Scientist: The target is a bacterial aryl-sulfate sulfotransferase, or possibly one domain of it, and the binder is an antibody Fv.

Target sequence: MSGGRIVKRSVLLAGHRTSVSIEEPFWDALKDMARARGLSLNSLIAQIDAERQDANLSSAIRVAVLAHYQDRDLAALRAG

Starting design: VH: QVQLVQSGAEVKKPGSSVKVSCKASGYTSDFYYDNWVRQAPGQGLEWMGEIDAENDDTYYNEKFKAKATITADKSTSTAYMELSSLRSEDTAVYYCARAYHFSLRKMKYWGQGTTVTVSS VL: DIQMTQSPSSLSASVGDRVTITCRASQDIRNRLNWYQQKPGKAPKLLIYYASLLQSGVPSRFSGSGSGTDFTFTISSLQPEDIATYFCQQINAFPFTFGGGTKVEIK

Computed backbone of the complex, before any changes:
């Protein structure tokens, strides 16, 4: 239980402030993903939000982080 | 909500080529994979390949590598698949399906399918 | 290529019956398996992803389980609108191969 402290953060989405409660390792991964794509963190979250449909935003972010690393696994298998 | 609309049915002669389009409407983003799936009459589904809209990287099922060319125009949110040197066994319904980068590669959005009939 | 062996190829059941379909992968695919429903003349519809996760808007009578090489798809109480062909698909490695399909009919 000690591996991921949940921290509440405010983000701006479509002109509205929304709260995200997420473990620091997921937040750090999200920052890395934004940097890799040349996006601001807020822009990346907005794109995740637009596709999340029924999932709450924190859950959608966790899934997006998971998807990012799985896509890297597929790229690694292709290379070698 | 995303809708994928494919180009209309085609009747082609052996040896010719066909280019099928798949245009997305509704929400659009640059971070998706467009997949192509074939279904011959009365048969199951076959995954043909994908294109990553972010960077135009493609991966082909080896079975279709010499047959199919997959491209995309992200300015119009449209994917294309061209089939060359058509033969009668290329008669099938061809589907496009979209998976967003952030959604575990689940192919949630499907086009209505394009029937390609190859006959002499 | 990873082969997906789906069984049975067809089945008939009564409304209200529990229906079970299996997929077996030729190698370990962890939990990277999707289940689709396809009605005649229509595109496939995603029902289950990651072997067991229910896609948004899909009725809860549909479920999936399994990991590794052996996977199960279940309709807990068959309804008339569930007449369709069901496909599994692995997304663990390219190419993302499908099972052969299971046609479900009402007796």

Where does the antibody sit?

Colleague: On a largely helical surface with hydrophobic, polar and charged side chains. Numbering runs sequentially along each chain; binder positions are marked VH or VL, and the others are the target's. All structures and binding effects here are computed, and none has been tested experimentally.

Scientist: What happens to predicted binding if we go with VH E54L/VL Q55D?

Colleague: It's roughly unchanged. VH E54 in CDR-H2 forms a salt bridge with target R37, which leucine only grazes, so that bridge seems dispensable. VL 55 hardly reaches Q53 with either side chain. We keep the starting design.

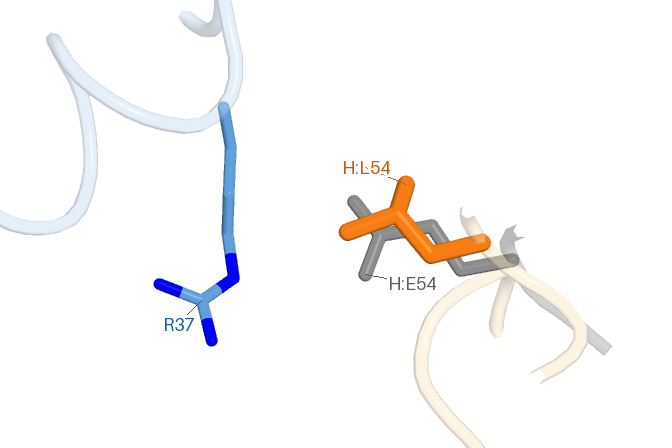
VH E54L beside R37, with the old side chain gray, the new one orange and target residues blue. Dashes in these pictures mark polar contacts in a single prediction; the description keeps to bonds found in a majority of the models.

Scientist: Does VH F31E/Y109F make the binder stickier?

Colleague: No, it's predicted to be less sticky. VH F31 in CDR-H1 lies against R37, L39 and Q47; glutamate exchanges that packing for a salt bridge to R37. VH 109 in CDR-H3 loses its hydroxyl and its hydrogen bonds to E51 and Q53. Either change could be responsible, and we keep neither.

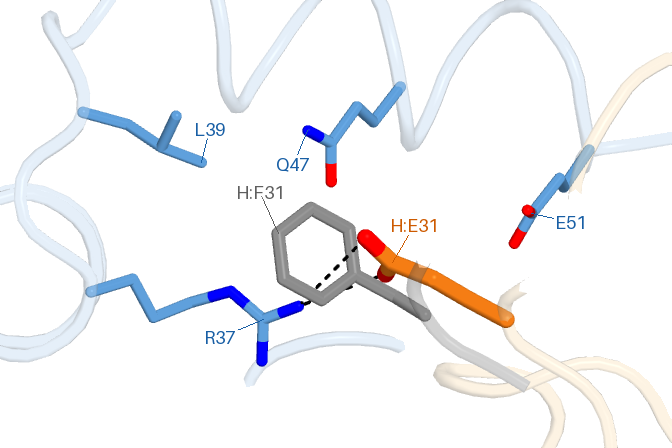
VH F31E with target R37, L39, Q47 and E51.

Scientist: Would VH F31L/D56G compromise the hold on the target?

Colleague: Unlikely; the modelled hold tightens. Leucine packs against Q47 alone, but nearby VH T28 gains a hydrogen bond to E51, and the VH D30 backbone gains one to Q47. VH 56 in CDR-H2 has no steady contact before or after, though glycine might let its loop settle differently. The credit can't be divided, and this becomes the best design so far.

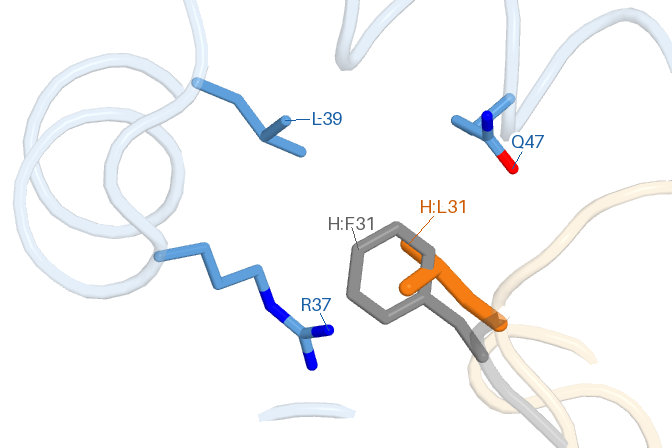
VH F31L with target R37, L39 and Q47.

Scientist: Does VH F102W/VL A93W bring stronger binding than that design?

Colleague: No, predicted binding weakens sharply. VH F102 in CDR-H3 nestles among M33, R37, L44, I48 and A64, a mostly hydrophobic pocket. Tryptophan keeps I48 and A64 but shifts toward Q47 and E51, suggesting it is too bulky. VL W93 reaches D73, L74 and L77, where alanine only brushed L74, yet the pair still loses.

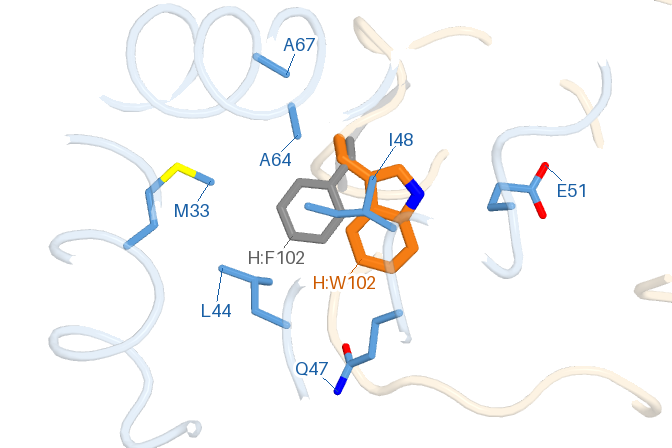
VH F102W with target M33, L44, Q47, I48, E51 and A64.

Scientist: Is VH L104F/VL F94I expected to keep, gain or lose binding?

Colleague: It's likely to lose binding. VH 104 covers V63, L66 and A67 with either side chain, while VL 94 in CDR-L3 leaves hydrophobic L74 for R78. The newly gained CDR-H1 hydrogen bonds also vanish, as does one from VH H101 to R37. Perhaps the altered packing shifts the whole fit.

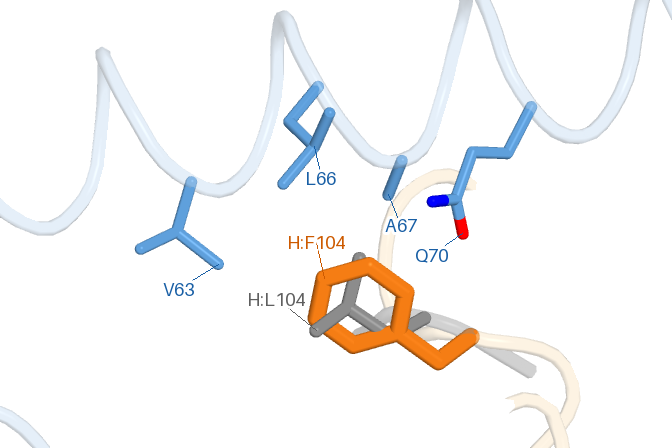
VH L104F with target V63, L66, A67 and Q70.

Scientist: What happens if we go with VH Y27F/L31D?

Colleague: Predicted binding gets much weaker. Without its hydroxyl, VH 27 no longer rests on A50. Aspartate at VH 31 bonds to R37 and Q47, but the VH E54 salt bridge and the VH T28 and D30 hydrogen bonds disappear. A second candidate with an acid at VH 31 has failed, though neither isolates it.

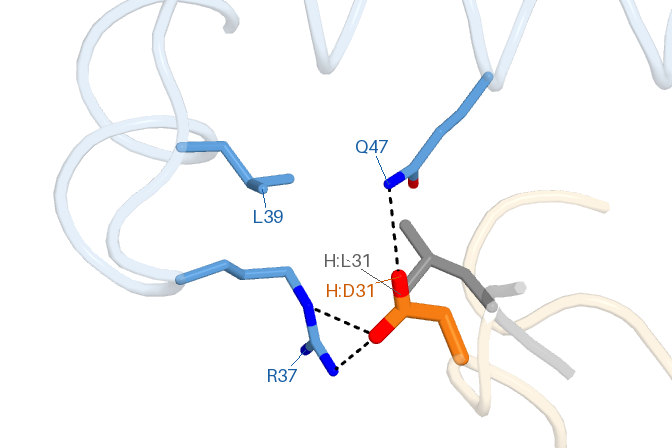
VH L31D with target R37, L39 and Q47.

Scientist: Does VH Y109E/VL N92Q make it stickier?

Colleague: No, less sticky in the prediction. Glutamate gives up the tyrosine's hydrogen bonds to E51 and Q53, and may be repelled by E51. Neighboring VH K108 also loses its bond to Q53. VL 92 only skims L74 either way, so I suspect the missing tyrosine.

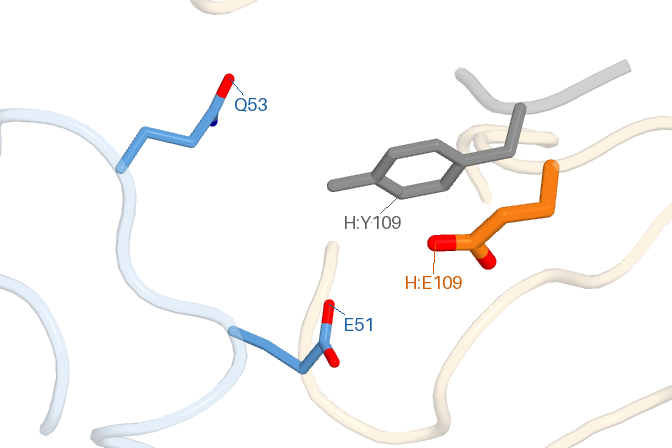
VH Y109E with target E51 and Q53.

Scientist: Would VH F102I/S103K compromise the hold?

Colleague: Yes, probably severely. The candidate has no reliable modelled placement, so its contacts can't be read. Isoleucine may fill the pocket less well than the flat ring, or lysine may crowd the spot where serine just skirts E51 and A67.

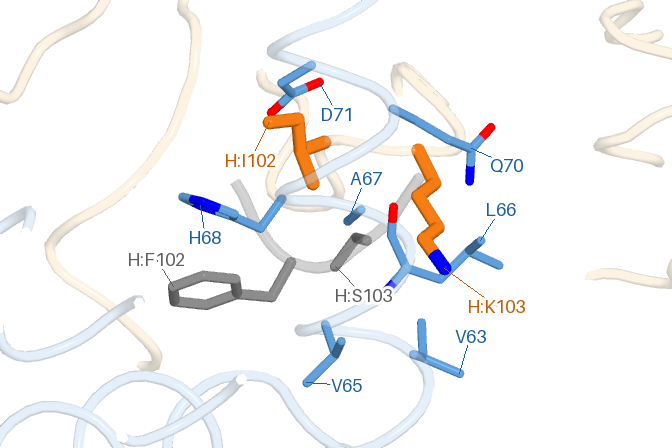
VH F102I/S103K laid onto the earlier design's pose, with target V63, L66, A67, Q70 and D71.

Scientist: Does VH Y100F/F102A bring stronger binding than the best design so far?

Colleague: No, predicted binding falls steeply, and again the placement is too uncertain to interpret. VH 100, which rested on E51, loses only a hydroxyl, whereas VH 102 loses its entire ring. An emptied pocket is the more plausible cause.

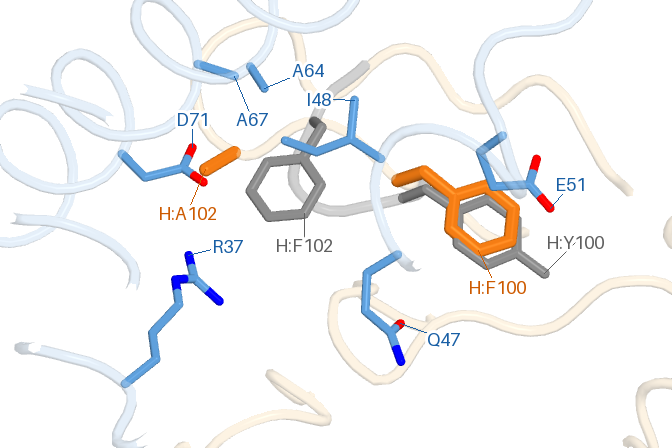
VH Y100F/F102A laid onto the earlier design's pose, with target R37, Q47, I48, E51 and A64.

Scientist: Should VH D30E/VL F96W keep, gain or lose binding?

Colleague: It's likely to keep it. VH 30 bonds to Q47 through its backbone, which the longer side chain preserves. In CDR-L3, tryptophan covers L74 as phenylalanine did. With no clear gain, neither mutation is carried forward.

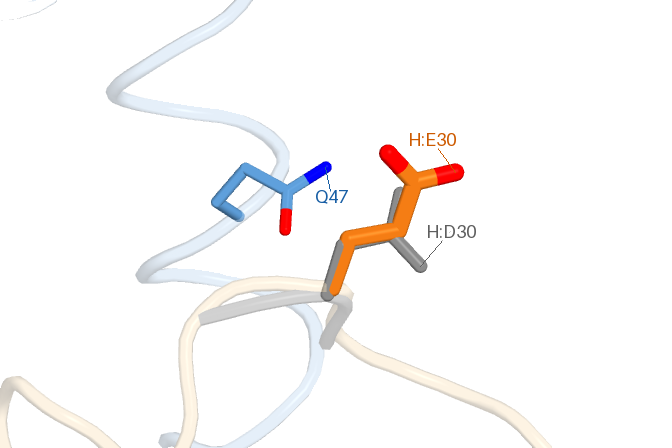
VH D30E with target Q47.

Scientist: And what happens with VH Y33N/VL F96W?

Colleague: Binding is predicted to get far weaker. VH Y33 in CDR-H1 both packs against D71 and hydrogen-bonds to it; asparagine is polar but apparently too short. VL W96 still covers L74, although VL F94 loses it. Since the previous candidate tolerates that tryptophan, the tyrosine's removal is the likely cause.

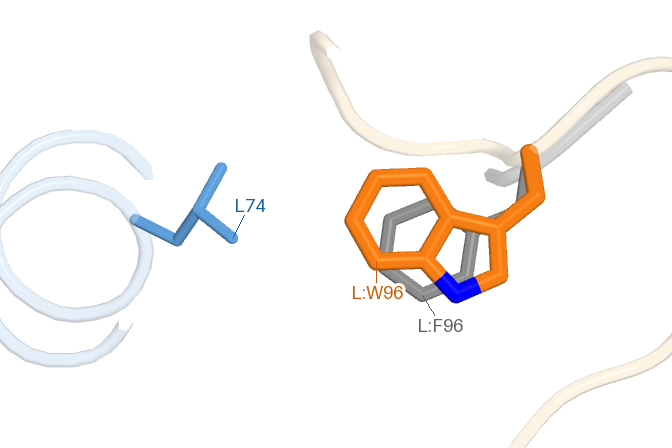
VL F96W with target L74.

Scientist: Does VH D30T/Y100K make the binder stickier?

Colleague: No, it's expected to be less sticky. Lysine stays against E51 and adds a salt bridge, but threonine loses the backbone bond to Q47. The VH T28 bond to E51 and the VH H101 bond to R37 also go. The new charge pair may not repay those losses.

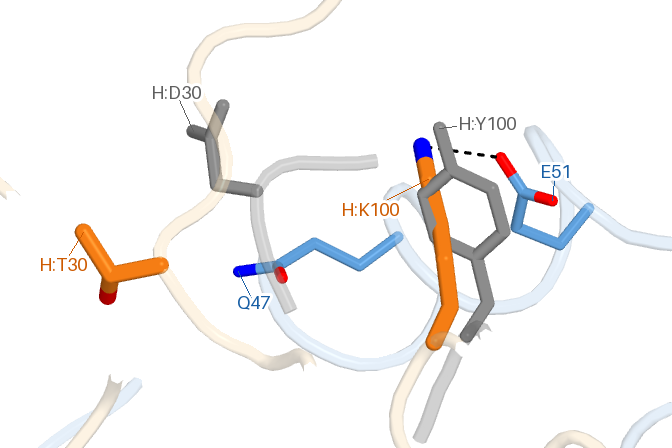
VH D30T/Y100K with target Q47 and E51.

Scientist: Would VH S29W/L31T compromise the hold?

Colleague: Yes, the predicted hold loosens. VH 29 trades a hydrogen bond to Q47 for packing on A46 and Q47, while VH 31 trades packing on Q47 for a hydrogen bond. VH T28 and D30 lose their bonds too, so the swap may unsettle CDR-H1.

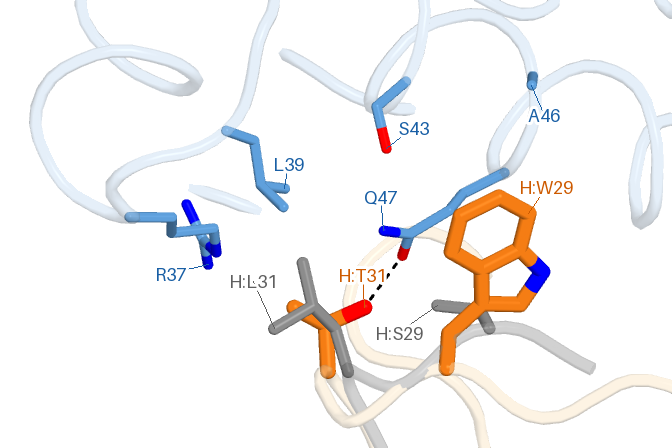
VH S29W/L31T, with the old binder laid onto the new pose, near target R37, L39, A46 and Q47.

Scientist: Does VH L31F/H101Q bring stronger binding than the best design so far?

Colleague: Yes, stronger binding is predicted. The restored phenylalanine spans L39 and Q47, and VH D30 now packs against Q47 too. Glutamine in CDR-H3 keeps the histidine's hydrogen bond to R37, and its amide oxygen is a natural partner for arginine. Both are carried forward. The earlier gain may therefore owe more to VH D56G than to the leucine.

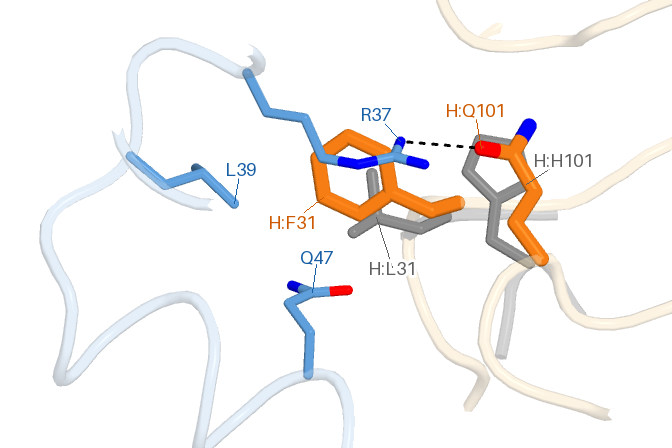
VH L31F/H101Q with target R37, L39 and Q47.

Scientist: Is VH D57K/Y100S expected to keep, gain or lose binding?

Colleague: It's likely to keep it. Lysine in CDR-H2 lies against R78 and A79 as aspartate did, and serine still touches E51. VH Y27 gains a hydrogen bond to E51 as VH Y109 loses one, perhaps compensating. The ring at VH 100 looks replaceable, but the best design so far stands.

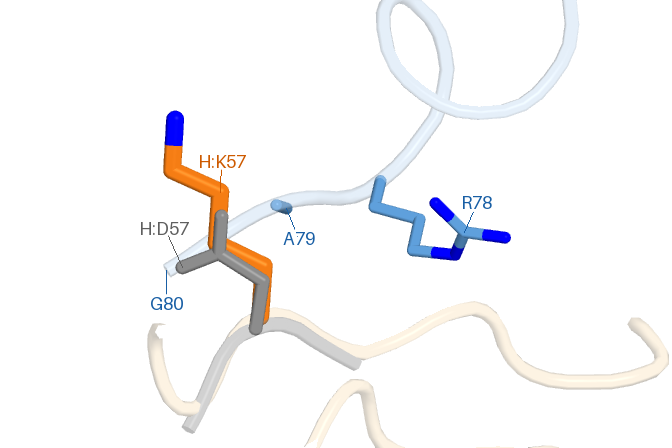
VH D57K with target R78, A79 and G80.

Scientist: What happens if we go with VH D57K/VL L53R?

Colleague: Predicted binding gets weaker. This time the lysine leaves R78 and A79, and VH T58 loses its hydrogen bonds to the A79 backbone. VL 53 in CDR-L2 has no steady contact either way. Repulsion from R78 is conceivable, but the same lysine is tolerated alongside VH Y100S, so the contacts don't settle the cause.

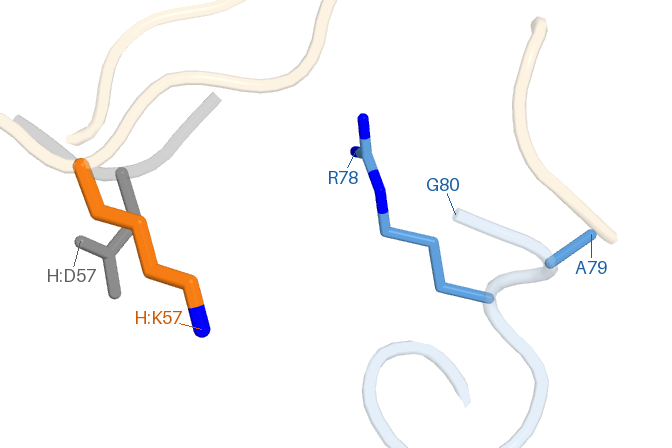
VH D57K with target R78, A79 and G80.

Scientist: Which design comes out best overall?

Colleague: The one carrying VH D56G/H101Q, with VH 31 back to phenylalanine. It is predicted to bind far better than the start, with moderate confidence in the modelled interface.

Final design: VH: QVQLVQSGAEVKKPGSSVKVSCKASGYTSDFYYDNWVRQAPGQGLEWMGEIDAENGDTYYNEKFKAKATITADKSTSTAYMELSSLRSEDTAVYYCARAYQFSLRKMKYWGQGTTVTVSS VL: DIQMTQSPSSLSASVGDRVTITCRASQDIRNRLNWYQQKPGKAPKLLIYYASLLQSGVPSRFSGSGSGTDFTFTISSLQPEDIATYFCQQINAFPFTFGGGTKVEIK

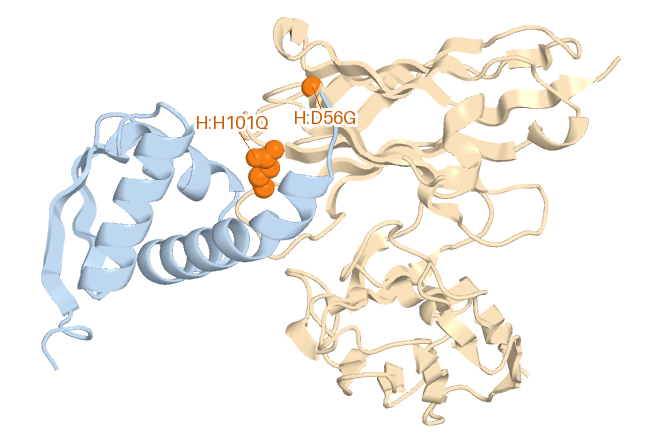
The final complex, with the target pale blue, the binder pale orange and side chains that differ from the start as orange spheres.

Scientist: So what does this target want from a binder?

Colleague: The predictions favor phenylalanine at VH 102, in the pocket lined by M33, L44, I48 and A64; every candidate replacing it does far worse, though each has a second mutation. They favor tyrosines at VH 33 and VH 109, bonding to D71 and E51, and a hydrophobic side chain at VH 31 within a CDR-H1 loop that hydrogen-bonds to Q47. The best design also has glutamine at VH 101 facing R37, glycine at VH 56, leucine at VH 104 on V63 and L66, and aromatics at VL 94 and VL 96 over L74.

They argue against resizing the pocket's ring, removing those tyrosines, or putting an acid at VH 31. New salt bridges to R37 or E51 are no guarantee of better predicted binding when packing and neighboring hydrogen bonds are lost along the way.